The target is the PTS EIIA type-2 domain of the multiphosphoryl transfer protein from Escherichia coli O157:H7.

Target sequence: PLLALENIFVDQAFSNKEQAIQFLCGNLGVNGRTEHPFELEEDVWQREEIVTTGVGFGVAIPHTKSQWIRHSSISIARLAKPVDWQSEMGEVELVIMLTLGANEGMNHVKVFSQLARKLVNKNFRQSLFAAQDAQSILTLLETE

Starting minibinder sequence: MSRKERLLRRFIRRFERVKSPDDAEEFEEILEEALREAEENGLDPLEVFVAALIYLASKRKNQ

The two are predicted to dock like this:
């Protein structure tokens, strides 16, 4: 499944963007979503270095389509403190990393369109930042 | 400007018709159609997704 409890973290204290991306890619290795977490991380950085992925709303969306991912995954870290994402859109308090398999087509359009709808909604963002734990975040993301 | 950059800008202009950024249902419908069309036109759907969010966030910072 694209969303899974083991890929959602709350109140994570990272010193910088590098630690956040490394943590989330490493977690996918632990959970069997990739057998090659270092190569996956390199693919995420190849995209991130072109132009930073801070999108506003306190959110960053590092992403890649990668041959190194076995199962397309959304990884989420809500941050204990804002992190500089080198973005004109501001500091980041929520990281949503999207790592898709290189050959997956538009299998996830509904999930992404619904995610975007939720992220642009102020009340939804307030609920995300008030959530008590990872399970609560998962429930918010799966609810219409 | 490359062909892909021009096409991405054309896709993002669809969101100019979203009259209330807080009314996310219209945004979702336009985005879903754009994501389905992206690959047919040689665009990475993830880039469309990210650019759409940036566009909407930028509209809200306009105060």
């Amino acid at each position: 499944p694209l969303l899974a409890l083991e890929n959602i973290f709350v109140d994570q204290a990272f010193s910088n963007k590098e630690q956040a991306i490394q943590f989330l890619c490493g977690n996918l290795g632990v959970n069997g979503r990739t057998e090659h977490p270092f190569e996956l991380e390199e693919d995420v950085w190849q995209r991130e270095e072109i132009v930073t992925t801070g999108v506003g709303f306190g959110v960053a969306i590092p992403h890649t389509k990668s041959q190194w991912i076995r199962h397309s995954s959304i990884s989420i870290a809500r941050l204990a403190k804002p992190v500089d994402w080198q973005s004109e859109m501001g500091e980041v308090e929520l990281v949503i990393m999207l790592t898709l398999g290189a050959n997956e087509g538009m299998n996830h359009v509904k999930v992404f369109s619904q995610l975007a709808r939720k992220l642009v909604n102020k009340n939804f963002r307030q609920s995300l930042f008030a959530a008590q734990d990872a399970q609560s975040i998962l429930t918010l993301l799966e609810t219409e | 400007m490359s062909r892909k950059e021009r096409l991405l800008r054309r896709f993002i202009r669809r969101f100019e018709r979203v009259k209330s950024p807080d009314d996310a249902e219209e945004f979702e419908e336009i985005l879903e159609e754009a994501l389905r069309e992206a690959e047919e036109n040689g665009l990475d759907p993830l880039e469309v997704f990210v650019a759409a969010l940036i566009y909407l966030a930028s509209k809200r910072k306009n105060q």

All structures and binding effects here are computational predictions, not experimental measurements.

## Step 1

Would I regret ordering the binder with Ala24 to Tyr, Glu26 to Lys and Pro45 to Glu?

Result: No, predicted binding improves slightly, and this becomes the incumbent, the design that later mutations build on. On helix 2, Ala24 touches only target Arg117, while the larger tyrosine also reaches Val120 and Asn121. On helix 3, Glu45 trades proline's contact with target Met106 for a salt bridge to Lys65. Either could help; binder position 26 makes no lasting contact.

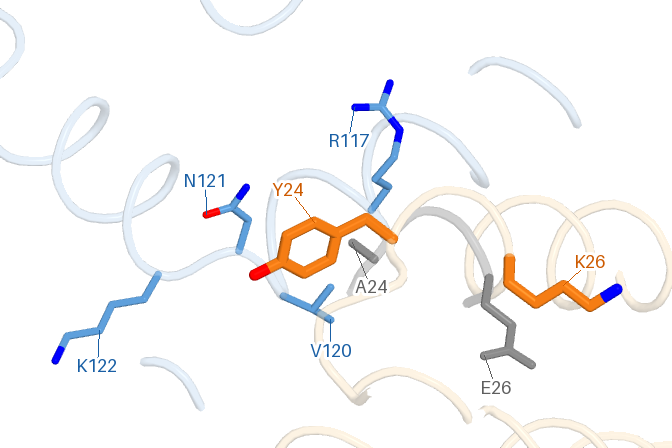
Ala24 to Tyr and Glu26 to Lys, old side chains gray and new ones orange, with target Arg117, Val120 and Asn121 in blue. The close-ups each come from a single predicted structure, whose polar contacts are dashed; some don't hold up in repeat predictions, and the text doesn't count them.

## Step 2

Should Glu32 to Asp, Glu39 to Met and Glu47 to Trp be avoided?

Result: Not necessarily; they are predicted to be neutral together, and the incumbent stays. Trp47 lies against target Arg47, Ile50 and Val51 but gives up a salt bridge to Arg47 and a hydrogen bond to His63. Binder Asp32 leaves target Val109 to hydrogen-bond with Ser113, and Met39 adds target His108. Gains and losses may cancel.

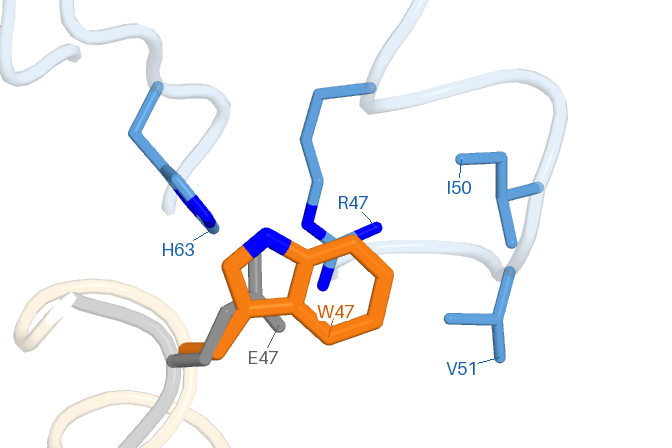
Glu47 to Trp, with target Arg47, Ile50, Val51 and His63.

## Step 3

How do Glu39 to Val, Ile54 to Arg and Arg60 to Gln affect predicted binding?

Result: Positive, slightly, and all three carry forward. On helix 3, Arg54 keeps isoleucine's contact with target Val55, adds Met89 and hydrogen-bonds to the Gly54 backbone. Binder Gln60 bonds to the backbone of target Val120, and Val39 adds target Gly105. The backbone bonds may help anchor the helix.

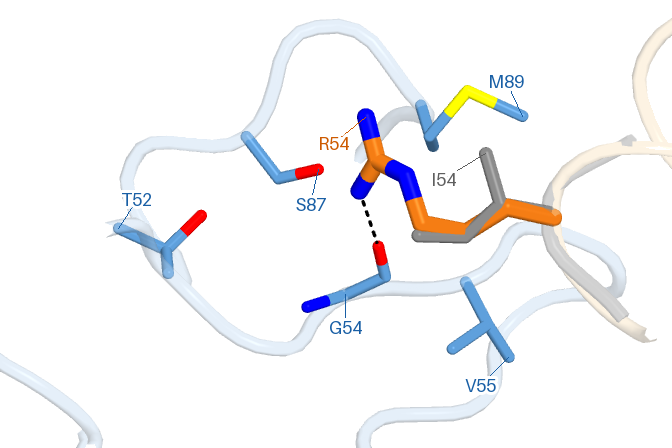
Ile54 to Arg, with target Gly54, Val55 and Met89.

## Step 4

Do Glu45 to Lys, Phe49 to Tyr and Lys61 to Met make the binder less effective?

Result: No; it is modelled as about equally effective, so the incumbent remains. Reversing the charge at 45 switches its salt bridge from target Lys65 to Glu104, perhaps an even trade. Binder Tyr49 keeps most of phenylalanine's packing and hydrogen-bonds to the backbone at target Phe112 and Ala116. Met61 only grazes target Met89.

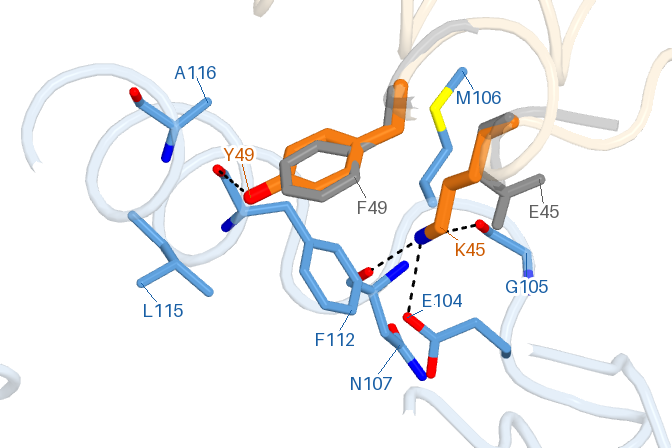
Phe49 to Tyr and Glu45 to Lys, with target Glu104, Phe112 and Ala116.

## Step 5

Would Glu28 to Tyr with Glu45 to Ser hurt the binder's grip?

Result: Yes, predicted binding weakens greatly, and the pair is dropped. Both glutamates lose their salt bridges, to target Arg117 and Lys65 respectively. Tyr28 settles against target Arg117 and Val120, while binder Tyr24 loses its contacts there, suggesting that the rings compete for one patch. A hydrogen bond from Ser45 to target His108 apparently cannot compensate.

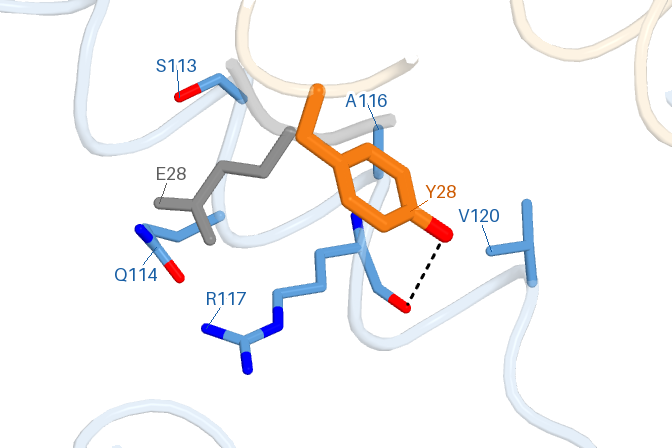
Glu28 to Tyr, with target Ala116, Arg117 and Val120.

## Step 6

Would I regret ordering Leu35 to Val, Phe49 to Trp and Arg54 to Val?

Result: Probably; computed binding gets far worse, and the incumbent stands. Phe49 sits among target Ile61, Leu98, Phe112, Leu115 and Ala116. Tryptophan, perhaps too bulky for this hydrophobic pocket, keeps only Phe112 and shifts toward target Val109 and Ser113. Val35 trades target Val109 and Phe112 for Met106, and Val54 loses arginine's hydrogen bond, so the blame may be shared.

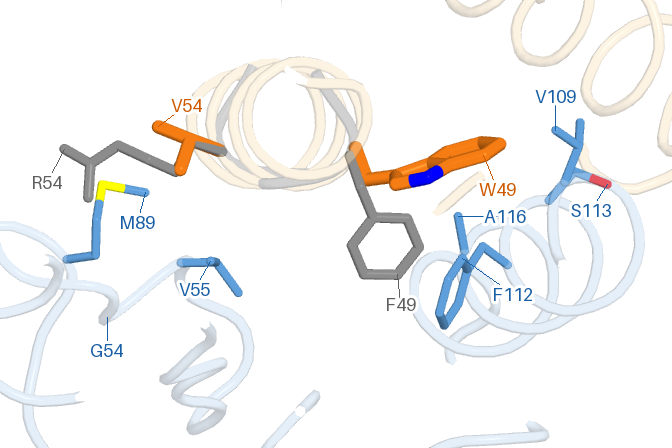
Phe49 to Trp and Arg54 to Val, with target Val55, Val109, Phe112 and Ser113.

## Step 7

Should Tyr24 to Glu, Glu25 to Tyr and Leu46 to Trp be avoided?

Result: As a set, yes; predicted binding drops, and none is kept. Glu24 hydrogen-bonds to target Asn121 but loses Val120, while Tyr25 leans on target Arg117. Trp46 adds target Thr64 and His108, yet neighboring binder Glu45 loses its salt bridge. The extra bulk may disturb more than it adds.

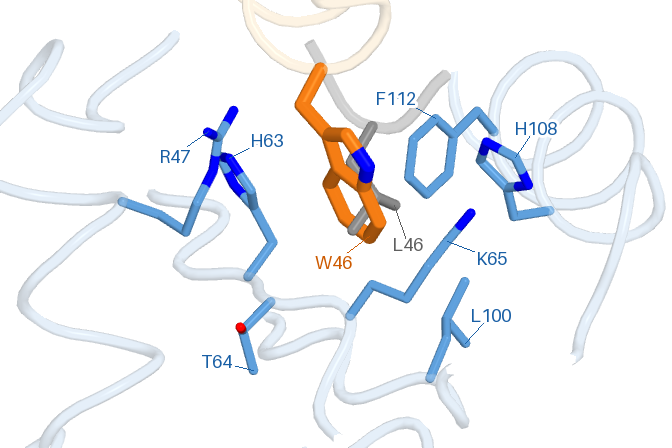
Leu46 to Trp, with target His63, Thr64, His108 and Phe112.

## Step 8

What is the predicted effect of Arg54 to Lys, Leu56 to Met and Gln60 to Leu on binding?

Result: Negative, so the incumbent holds. Lys54 and Leu60 still touch target Val55 and Phe57 respectively, but their predecessors' bonds to the target backbone at Gly54 and Val120 disappear. Met56 meets target Val120 as leucine does. Losing both polar anchors on helix 3 is a plausible cause.

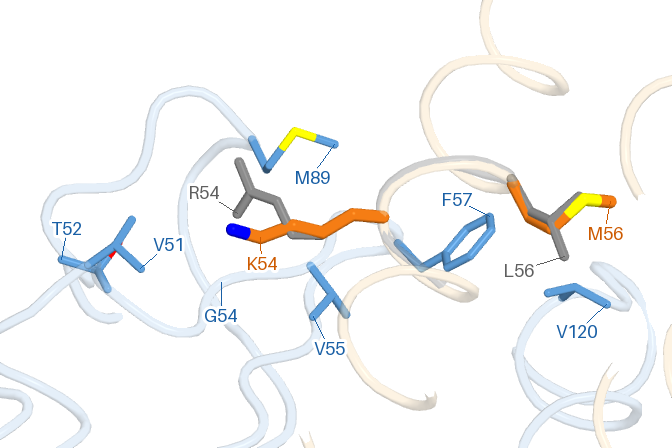
Arg54 to Lys and Leu56 to Met, with target Gly54, Val55 and Val120.

## Step 9

Do Glu25 to Ala, Arg54 to Lys and Asn62 to Arg render the binder less effective?

Result: No; predicted binding is about equal, and the incumbent is unchanged. Binder positions 25 and 62 hardly engage the target before or after. Lys54 keeps target Val55 but loses Met89 and the Gly54 bond, which suggests that this one anchor can be spared.

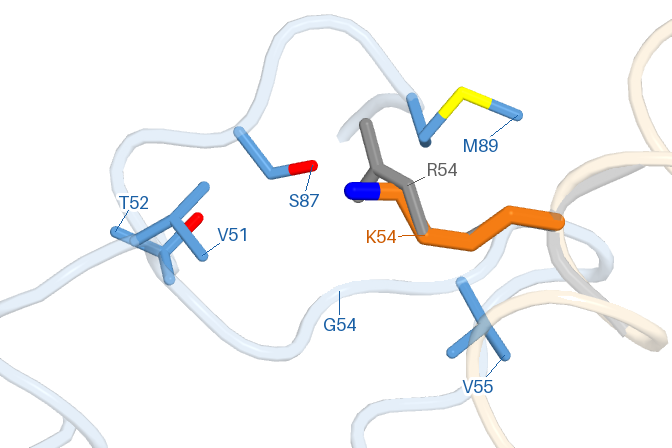
Arg54 to Lys, with target Gly54, Val55 and Met89.

## Step 10

Would Glu40 to Leu with Leu53 to Ile hurt the binder's grip?

Result: No, binding is expected to hold steady, and neither is adopted. Leu40 touches target Met106 just as glutamate does. On helix 3, Ile53 keeps target Val55 and Ala116 and exchanges Leu119 for Phe57, apparently one hydrophobic contact for a comparable one.

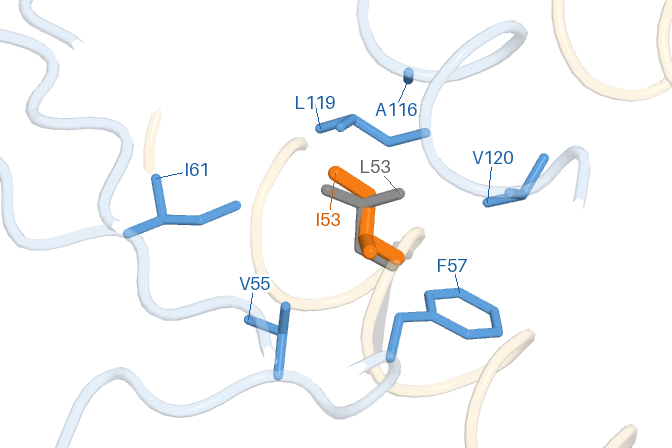
Leu53 to Ile, with target Val55, Phe57, Ala116 and Leu119.

## Step 11

Is the variant with Tyr24 to Ser, Glu28 to Phe and Glu40 to Val one I'd regret ordering?

Result: Probably; modelled binding gets worse, so it is set aside. The smaller Ser24 and Val40 only brush target Arg117 and Met106 respectively. Phe28 reaches target Val120 but cannot form a salt bridge with Arg117, and binder Glu32 loses its bridge to target Lys110. As in step 5, a ring seems a poor replacement for an acid facing this basic surface.

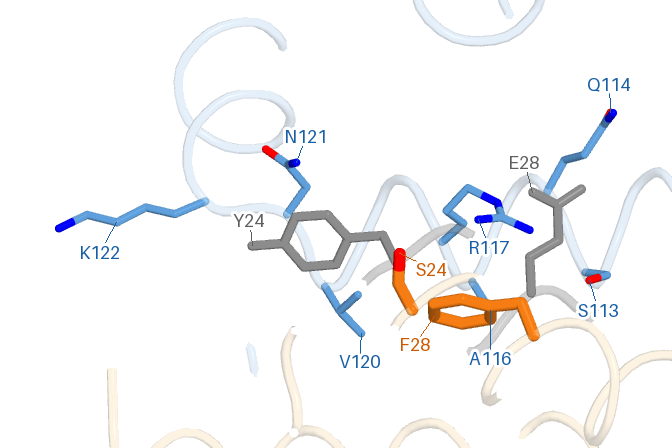
Glu28 to Phe and Tyr24 to Ser, with target Ser113, Arg117 and Val120.

## Step 12

Should Arg54 to Lys with Ala57 to His be avoided?

Result: Not necessarily; the prediction is neutral, and the incumbent stays. Lys54 retains target Val55 and Met89 without the backbone bond. Late in helix 3, His57 touches target Gly56 and Phe57 just as alanine does, so its larger side chain finds no new partner.

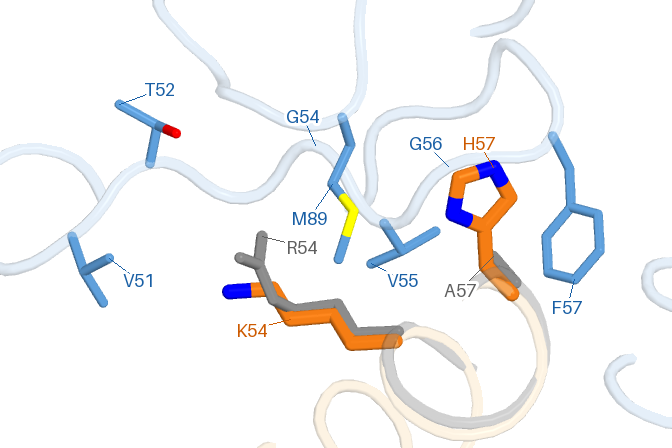
Arg54 to Lys and Ala57 to His, with target Val55, Gly56, Phe57 and Met89.

## Step 13

How do Arg54 to Lys and Gln60 to Leu affect predicted binding?

Result: Neutral, and neither carries forward. Leu60 replaces glutamine's backbone bond to target Val120 with packing and leaves Phe57. Lys54 now bonds to the backbone of target Thr52. Keeping one anchor may explain the contrast with step 8, although that variant also carries Met56.

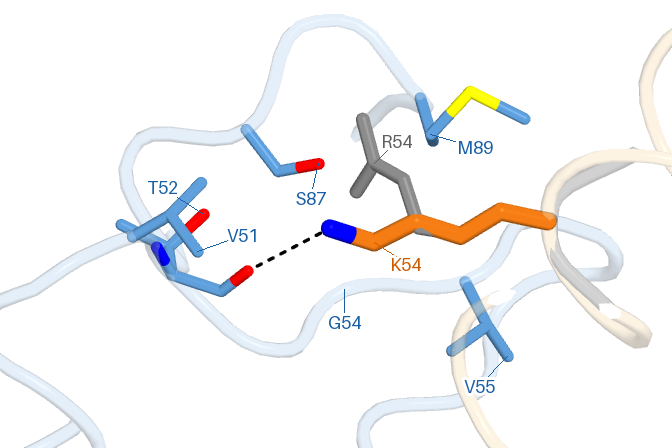
Arg54 to Lys, with target Thr52, Gly54 and Val55.

## Step 14

Do Leu35 to Met, Glu45 to Phe and Glu47 to Trp make the binder less effective?

Result: Yes, it is predicted to be less effective, and the incumbent remains. Met35 adds target Ser113, Phe45 finds target Leu100, Val109 and Phe112, and Trp47 reaches target Ile50 and Val51. However, the salt bridges to target Lys65 and Arg47 both vanish. Since step 2 tolerates Trp47, losing both may be what matters.

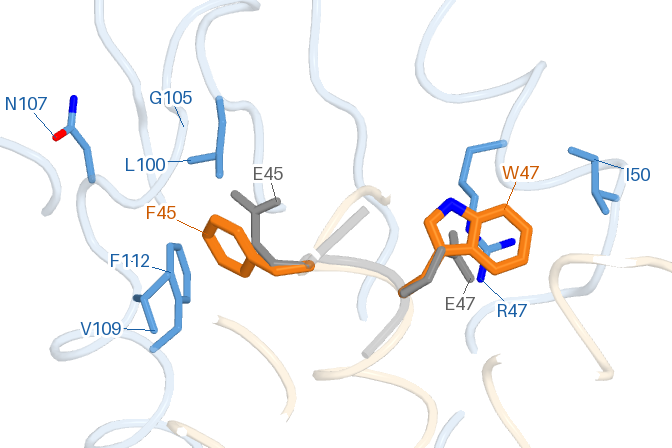
Glu45 to Phe and Glu47 to Trp, with target Arg47, Ile50, Leu100 and Phe112.

## Step 15

Would Leu46 to Phe with Leu53 to Val loosen the binder's grip?

Result: No, computed binding holds steady, and the incumbent is retained. Phe46 keeps leucine's partners and adds target Thr64 and Lys65. Val53, like isoleucine earlier, swaps target Leu119 for Phe57. Both helix 3 sites seem to allow some variety in hydrophobic shape.

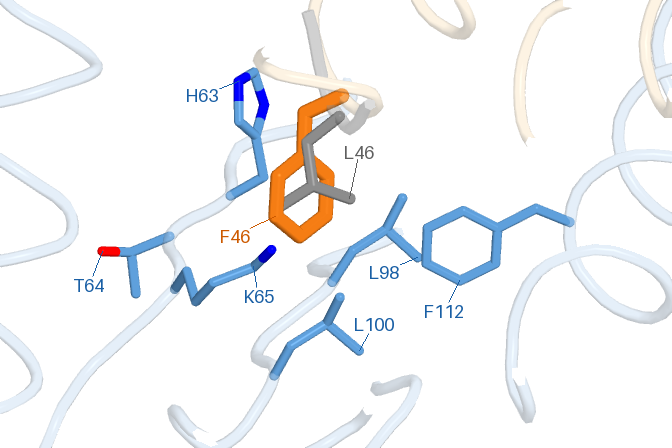
Leu46 to Phe, with target His63, Leu98, Leu100 and Phe112.

## Step 16

Would I regret ordering Asn41 to Arg with Ala57 to His?

Result: No, predicted binding improves slightly, making this the incumbent. Position 41, on helix 2, has no stable target contact either way, and His57 keeps target Gly56 and Phe57. Binder Phe27 gains target Ala116 and Val120, but it also does so in neutral and weaker variants. The contacts do not clearly explain the gain.

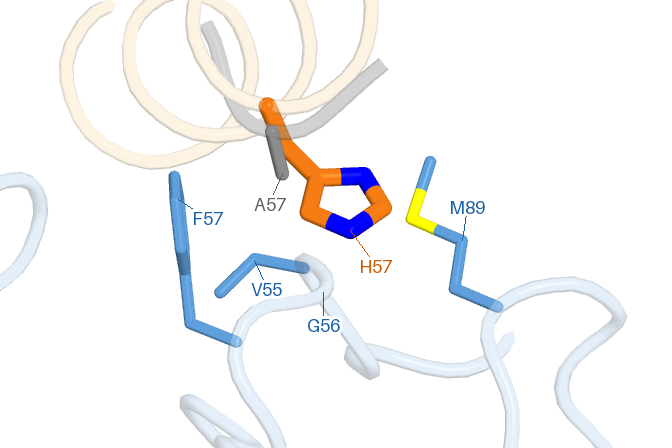
Ala57 to His, with target Gly56 and Phe57.

## Step 17

Should Phe27 to Leu, Arg54 to Val and His57 to Leu be avoided?

Result: Together, yes; modelled binding drops, and they are discarded. On helix 2, Leu27 loses target Ala116 and scarcely reaches Val120. Val54 gives up target Met89 and the backbone bonds to Thr52 and Gly54, while Leu57 trades target Gly56 for Val55. The shorter side chains at 27 and 54 are the likelier causes.

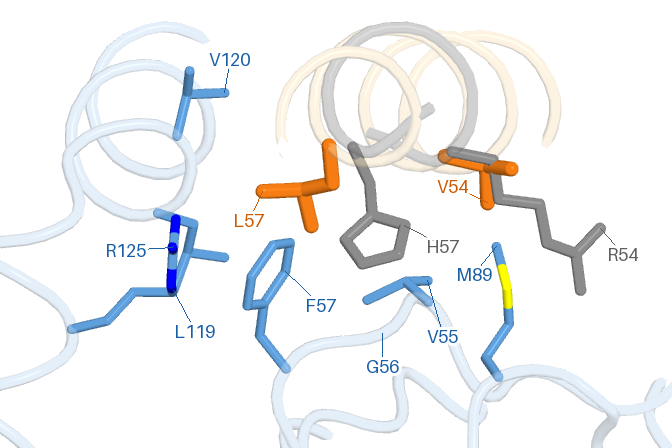
Arg54 to Val and His57 to Leu, with target Val55, Phe57 and Met89.

## Step 18

What is the predicted effect of Tyr24 to Lys, Phe27 to Tyr and Val50 to Leu on binding?

Result: Negative, so the incumbent stands. Lys24 keeps tyrosine's partners, but Tyr27 loses target Ala116 and Val120, perhaps because its hydroxyl suits that nonpolar patch poorly. Leu50 adds target Thr53 and His63, yet binder Leu53, a turn away, loses target Ile61 and Leu119, hinting at crowding.

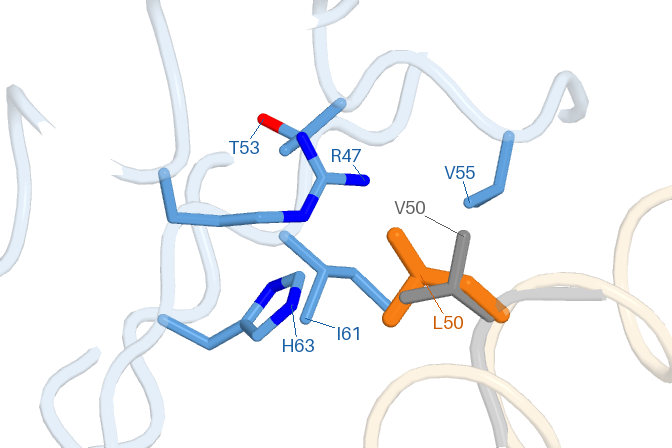
Val50 to Leu, with target Thr53, Val55, Ile61 and His63.

## Step 19

Do Phe11 to Leu, Arg17 to Glu and Leu56 to Met render the binder less effective?

Result: No, it is predicted to be slightly more effective, and all three are kept. Positions 11 and 17, on helix 1, make no persistent target contact, and Met56 touches target Val120 as leucine does. Binder Phe27 gains target Arg117, and His57 gains target Met89, so the benefit may be indirect.

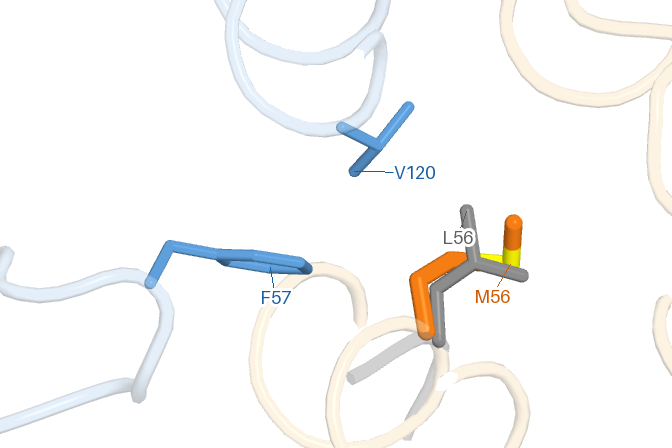
Leu56 to Met, with target Phe57 and Val120.

## The final design

The best design is the incumbent after step 19, combining the mutations of steps 1, 3, 16 and 19. Each gain is slight, but together they give far better predicted binding than the start, with a confidently modelled interface.

Final sequence: MSRKERLLRRLIRRFEEVKSPDDYEKFEEILEEALREAVERGLDELEVFVAALRYMHSKQKNQ

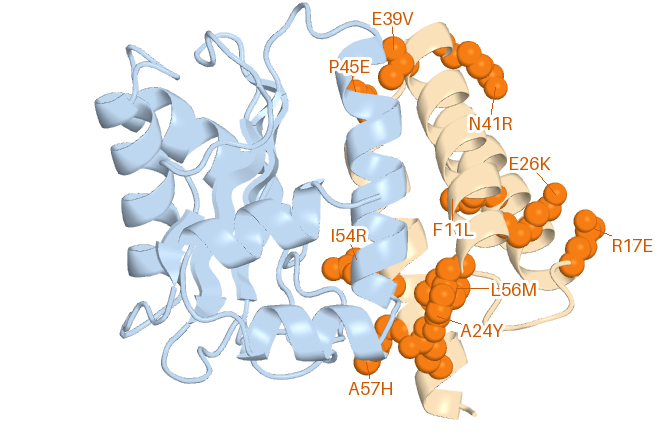
The final complex, target pale blue and binder pale orange, with side chains that differ from the start as orange spheres.

## What this target wants

The predictions favor a hydrophobic center on binder helix 3. Phe49 fills the pocket around target Ile61, Leu98 and Phe112, flanked by leucine or phenylalanine at binder position 46, a compact valine at 50 and an aliphatic residue at 53. On helix 2, they favor Tyr24 and Phe27 against target Arg117 and Val120, and Leu35 against target Val109 and Phe112.

Around that center, they favor glutamates at binder positions 28, 32, 45 and 47, paired with target Arg117, Lys110, Lys65 and Arg47 respectively. Long hydrogen-bond donors at 54 and 60 reach the target backbone.

The predictions disfavor variants with a ring at 28, tryptophan at 46 or 49, valine at 54, a replaced Tyr24 or Phe27, or several polar anchors removed at once. Because these mutations all come in combinations, each individual preference remains an inference.